Biochemist: The target is an XRE family transcriptional regulator from Betaproteobacteria: MMPSDSDPRWLSLLRAEAARTSIAATAALLGYSRTSISLALAGRYTARTDTLARVVVERLDTPVDCPYLGETLESDVCRSYCTGPAPSHNPLKMAHWRACQQCQNCCKTEK

The starting nanobody, numbered sequentially along its chain, is: QVQLVESGGGLVQAGGSLRLSCAASGATDILNFMTWFRQAPGKEREFVAAVMWISGLTTYLPSVKGRFTISRDNAKNTVYLQMSSLKPEDTAVYYCGGITGRRFKSEKYYDYWGQGTQVTVSS

Co-folded model of the target and the binder:
């Protein structure tokens, strides 16, 4: 089972992180300048893009440590907890969902 | 850049209490978590506790849960580790860490560390 290469994985990860936080925060996380990240997102690469791609995958294509559960989760599992609908009929699940809405390890969706 | 300075280590008898402090300065608004790790002689550096910088959500190494409390003082940009019911196996150098990423339990993703403070628990 092979993923499509129509969009490079590293660029998809970079776009997702910048959208989740900001270009400035993403640059700080990766150890790059804001300008370098902005140029990469705009598709204006230099000879240094293979180095950036390695850093992006190493730092962003990882499991996520969940502070609420105290467990390491696959990133899609973590995303499913924070992007799902509020489980208002289950107090225990609702407590977890509320924790995820304030957690920077998940998405920064509007409330 | 972020600078971290620990304080509060020392010698304490088993069953005793100690409070560690970690003062953060610089560009602290980029931090996701502030953490405590510890390293006992002959062992690898071990995650102890973390607090999410913005929300205050906390998590702990299971063996210290109920005995240690991590907290933060927003006004002072300072994180504390209140340790009680101390045991000789808690003896270690305790390190304050600051991380921008999501892998707060893994030391390899940290760029910001304090100098460490020794905690020694005598029997």
């Amino acid at each position: 089972m092979m993923p499509s290469d129509s969009d490079p994985r590293w660029l998809s990860l970079l776009r997702a992180e910048a959208a989740r936080t900001s270009i400035a925060a993403t640059a700080a996380l990766l150890g790059y300048s804001r300008t370098s990240i902005s140029l990469a997102l705009a598709g204006r690469y230099t000879a240094r893009t293979d180095t950036l791609a390695r850093v992006v995958v190493e730092r962003l294509d990882t499991p996520v440590d969940c502070p609420y559960l105290g467990e390491t989760l696959e990133s899609d599992v973590c995303r499913s907890y924070c992007t799902g609908p509020a489980p208002s009929h289950n107090p225990l699940k609702m407590a977890h969902w509320r924790a995820c809405q304030q957690c920077q390890n998940c998405c920064k969706t509007e409330k | 850049q972020v600078q971290l300075v620990e304080s509060g280590g020392g010698l304490v008898q088993a069953g005793g209490s100690l409070r560690l402090s970690c003062a953060a300065s610089g560009a602290t608004d980029i931090l996701n978590f502030m953490t405590w790790f510890r390293q006992a002689p002959g062992k690898e550096r071990e995650f102890v506790a973390a607090v999410m910088w913005i929300s205050g959500l906390t998590t702990y190494l299971p063996s210290v849960k109920g005995r240690f409390t991590i907290s933060r003082d927003n006004a002072k940009n300072t994180v504390y580790l209140q340790m009680s019911s101390l045991k000789p196996e808690d003896t270690a150098v305790y390190y304050c860490g600051g991380i921008t990423g999501r892998r707060f339990k893994s030391e390899k993703y940290y760029d910001y560390w304090g100098q460490g403070t020794q905690v020694t628990v005598s029997s």

Structural biologist: Every structure and outcome here is a computed prediction, not a laboratory measurement.

Biochemist: What does the binder mutation N32T do in the first trial?

Structural biologist: N32, in CDR1, hydrogen-bonds to target N105. The predicted effect is negative. No reliable pose emerges, but threonine may be too short to replace the amide's bond.

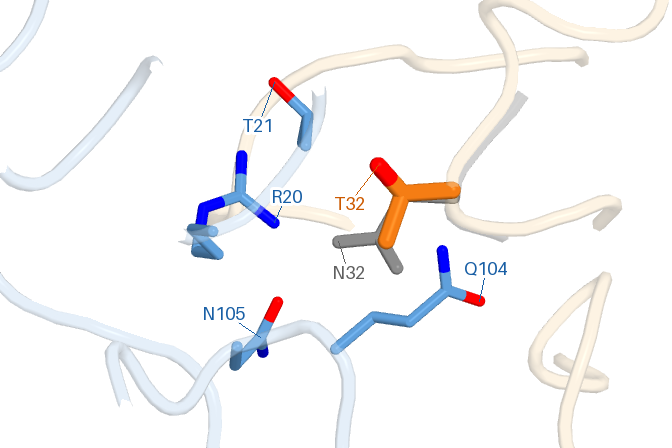
N32T with target R20, T21, Q104 and N105, showing the old side chain in gray, the new in orange and target residues in blue. Throughout, dashed lines are the polar contacts of just the one model drawn; the discussion ignores those that don't recur across predictions.

Biochemist: And R102Y, in CDR3?

Structural biologist: R102 lies against target V64 and N105 and bonds to the backbones of D65 and N105, though it sits near the similarly charged target R20. Tyrosine is predicted to destabilize the complex greatly. Its placement is uncertain; losing arginine's reach and hydrogen bonding probably outweighs any relief from repulsion.

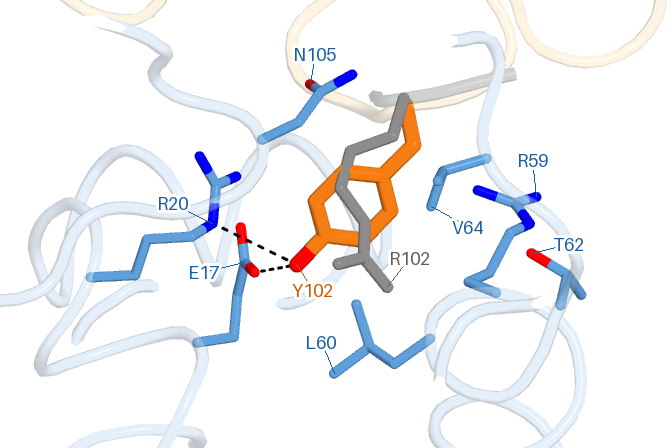
R102Y with nearby target residues, including R20, V64 and N105.

Biochemist: What about R103G, next door?

Structural biologist: R103 rests on target T62, P63 and V64 and forms a salt bridge with D65. The predicted effect is strongly negative, leaving no dependable pose. Glycine offers no side chain to pack and may loosen the loop.

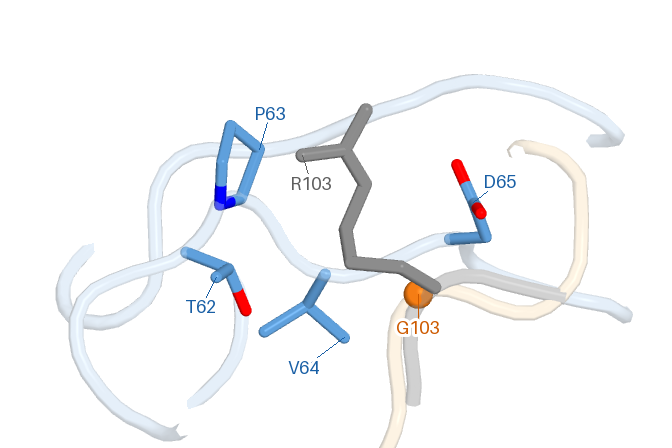
R103G with target T62, P63, V64 and D65.

Biochemist: How does Y109I fare?

Structural biologist: This CDR3 tyrosine leans on target T62. Isoleucine is predicted to destabilize the complex severely. The new contacts are unresolved, but a branched side chain may substitute poorly for the broad ring.

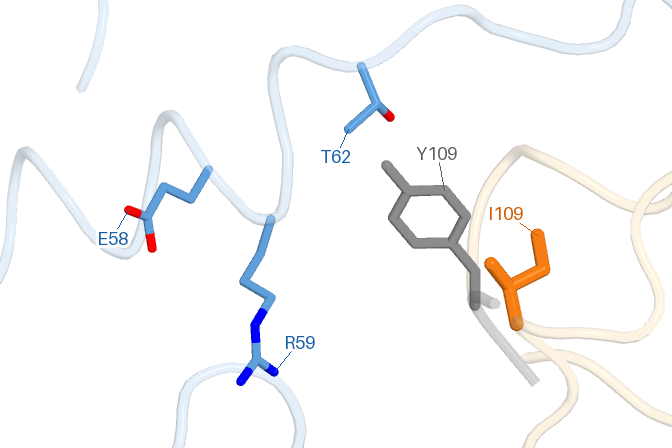
Y109I with target E58, R59 and T62.

Biochemist: Back in CDR1, what happens with N32D?

Structural biologist: The amide that bonds to target N105 becomes a carboxylate, and the predicted effect is strongly negative. There is no trustworthy pose. Aspartate keeps the shape but adds charge and cannot donate a side-chain hydrogen bond, so both replacements suggest a preference for the neutral amide.

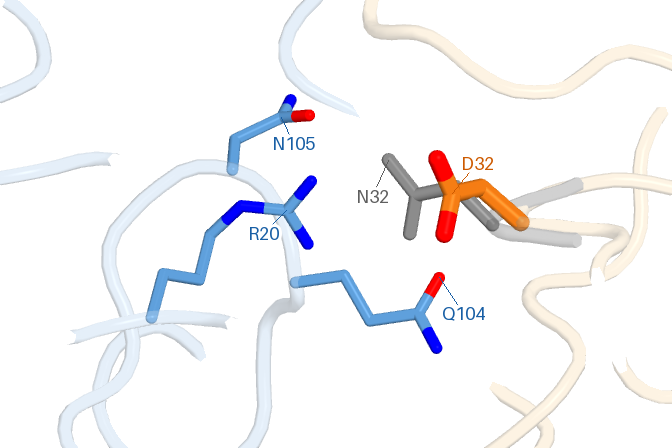
N32D with target R20, Q104 and N105.

Biochemist: And F33Y, beside it?

Structural biologist: F33 contacts target P67 and N105. Adding the hydroxyl is predicted to destabilize the complex greatly. With the pose uncertain, I can only infer that a longer, more polar ring fits poorly here.

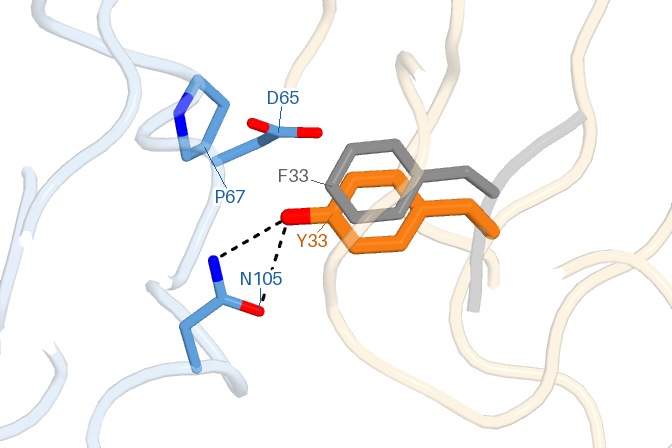
F33Y with target D65, P67 and N105.

Biochemist: What does R103P do?

Structural biologist: It replaces the arginine lying along target T62 through D65, with a strongly negative predicted effect. No convincing pose results. Proline probably covers less of that stretch and may distort the neighboring backbone bonds to D65.

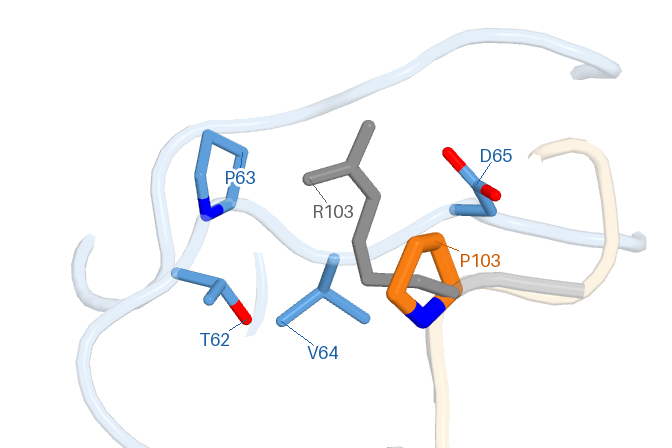
R103P laid onto the earlier design's pose, with target T62, P63, V64 and D65.

Biochemist: How about M52T, in CDR2?

Structural biologist: M52 touches target C103. The mutation is predicted to destabilize the complex, so the starting design remains the running best. Threonine meets target P67 instead, and binder S55 gains target Q102, but binder R102 loses its bond to the target N105 backbone. That loss may outweigh the gains.

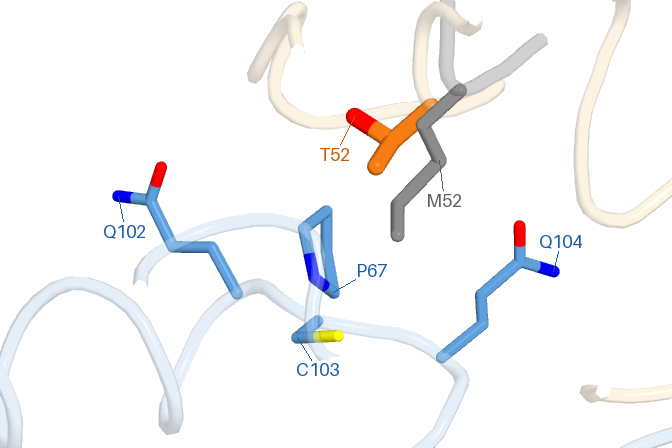
M52T with target P67, Q102, C103 and Q104.

Biochemist: And L57M, in the same loop?

Structural biologist: L57 sits against target P67. The predicted effect is positive, and L57M joins the running best. Methionine keeps P67 and also reaches target A99, plausibly because its longer, flexible chain spans more nonpolar surface.

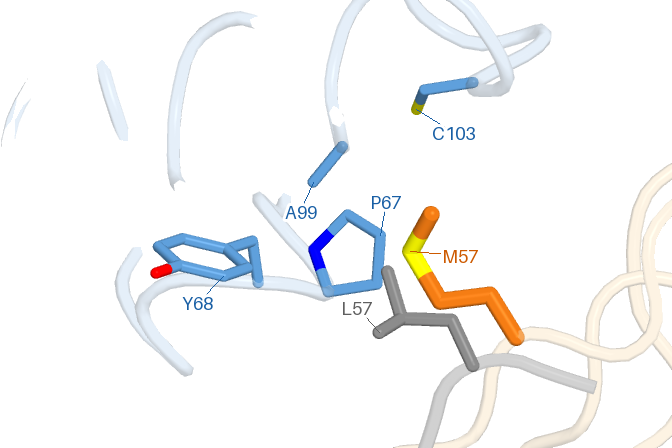
L57M with target P67, Y68, A99 and C103.

Biochemist: What comes of adding D111N?

Structural biologist: D111, in CDR3, forms a salt bridge with target R59. Asparagine is predicted to stabilize the complex and is carried forward. It bonds to the backbone of target A28, while binder Y109 settles against R59. The amide can donate to a backbone carbonyl, and these contacts may be worth more than the charge pair.

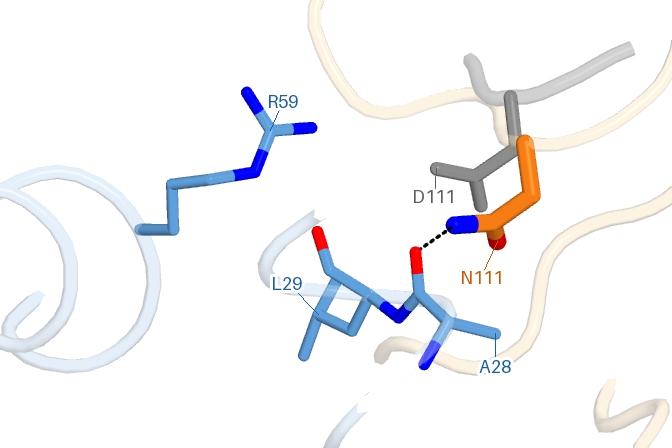
D111N with target A28, L29 and R59.

Biochemist: What about T58S?

Structural biologist: T58, in CDR2, only grazes target P67. The predicted effect is neutral, so threonine stays. Serine makes the same marginal contact, suggesting the methyl group matters little.

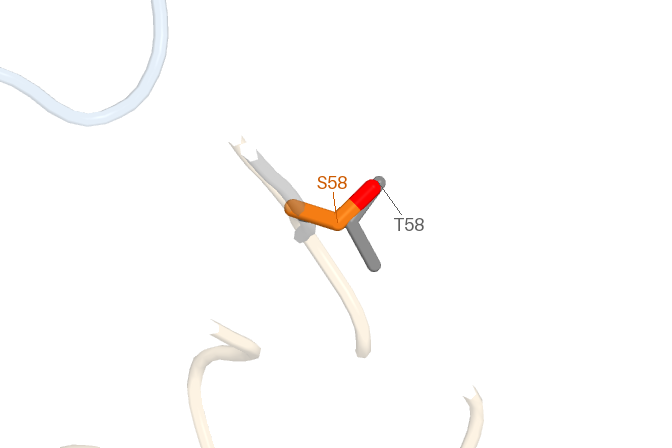
T58S, with no target residue near enough to draw.

Biochemist: How does F33A fare?

Structural biologist: It removes the CDR1 ring that touches target P67 and N105. The predicted effect is positive, making this the running best. Alanine has no persistent target contact, while binder M52 shifts from target C103 and Q104 onto P67. Given the tyrosine result, less bulk here may let neighbors settle better.

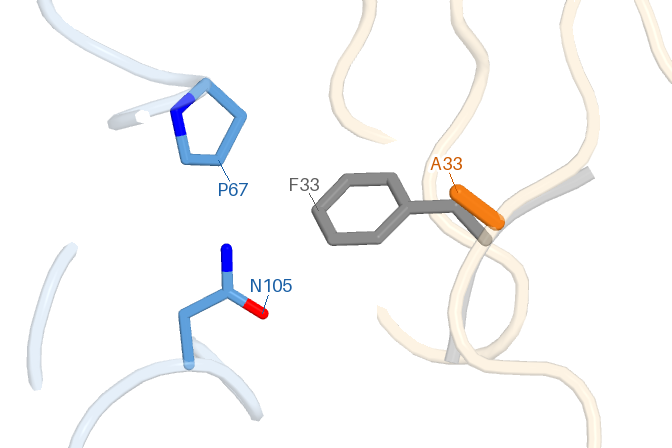
F33A with target P67 and N105.

Biochemist: And S106D, in CDR3?

Structural biologist: S106 just brushes target D65. Predicted stability is essentially unchanged, and the mutation is not kept. Aspartate remains peripheral too, perhaps too far out for the like charges to matter.

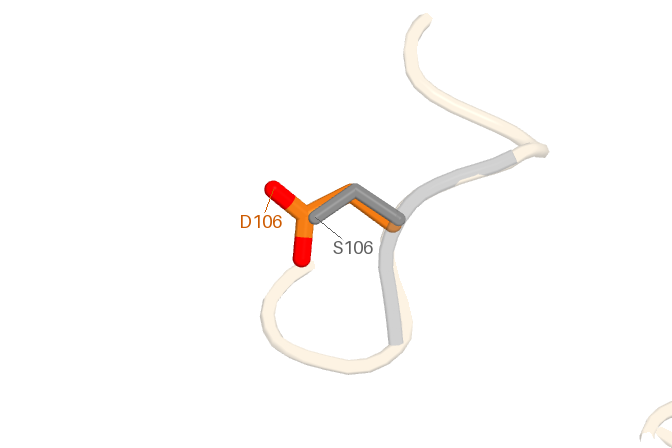
S106D, with no target residue within drawing range.

Biochemist: What does Y110I do?

Structural biologist: Y110, also in CDR3, makes only glancing contact with target R59. Isoleucine is predicted to destabilize the complex and is dropped. It has no lasting target contact, and binder Y109 loses its backbone hydrogen bond with R59, so the ring may help position its neighbor.

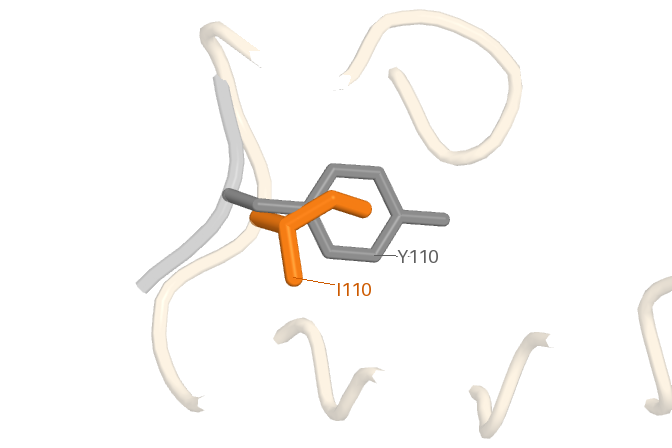
Y110I, with no target residue close enough to show.

Biochemist: How about R103Y?

Structural biologist: In the running best, R103 lies on target T62 and P63 and pairs with D65. The predicted effect is roughly neutral, so arginine stays. Tyrosine covers target T62, P63, D65 and T72, while binder N32 and I54 gain hydrogen bonds to target Q104. These may offset the lost salt bridge; glycine and proline could hardly offer such coverage.

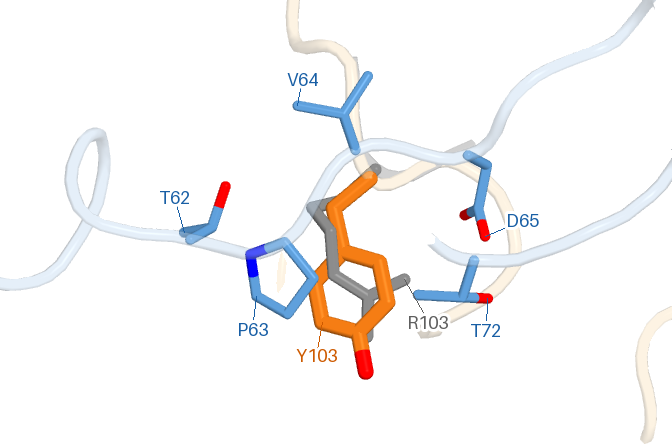
R103Y with target T62, P63, V64, D65 and T72.

Biochemist: And L31I?

Structural biologist: L31, in CDR1, has no consistent contact with the target. Predicted stability hardly changes, and leucine is retained. Isoleucine makes none either, which probably explains the indifference.

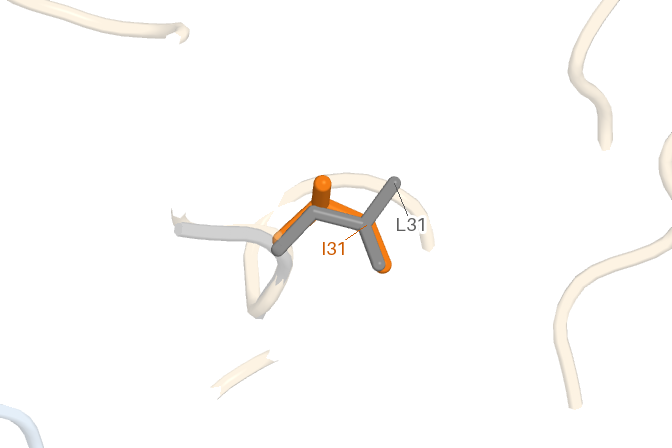
L31I, with no target residue near enough to appear.

Biochemist: Which design is best overall?

Structural biologist: F33A+L57M+D111N, which has a confidently modelled interface and is predicted to stabilize the complex greatly relative to the start: QVQLVESGGGLVQAGGSLRLSCAASGATDILNAMTWFRQAPGKEREFVAAVMWISGMTTYLPSVKGRFTISRDNAKNTVYLQMSSLKPEDTAVYYCGGITGRRFKSEKYYNYWGQGTQVTVSS

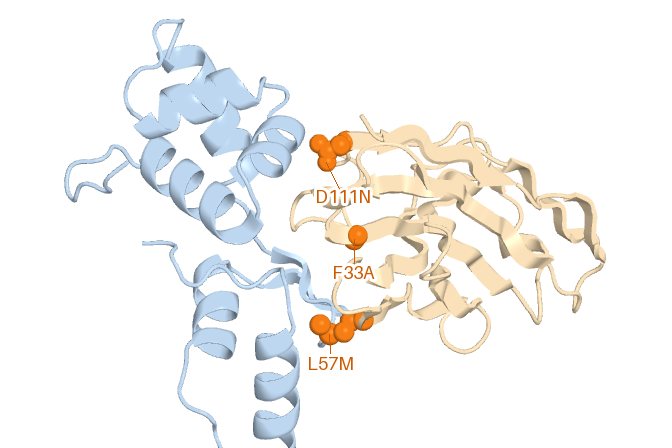
The final complex, with the target pale blue, the binder pale orange and the side chains of F33A+L57M+D111N as orange spheres.

Biochemist: So what does this target want from a binder?

Structural biologist: The predictions favor a CDR3 laid along target T62 through P67, with binder R102, F104 and K105 making backbone hydrogen bonds with target D65. They favor arginine at binder position 102, a large side chain such as arginine or tyrosine at 103, and tyrosines at 109 and 110, the first against target R59 and T62, the second apparently in support.

Around target P67, they favor flexible nonpolar packing from binder M52 and M57, the latter also touching target Y68 and C103 in the final design, with a small residue at binder 33. Neutral amides are preferred at binder 32 and 111, bonding to target N105 and the A28 backbone respectively.

On the binder, the predictions argue against threonine or aspartate at 32, tyrosine at 33 or 102, threonine at 52, glycine or proline at 103, and isoleucine at 109 or 110.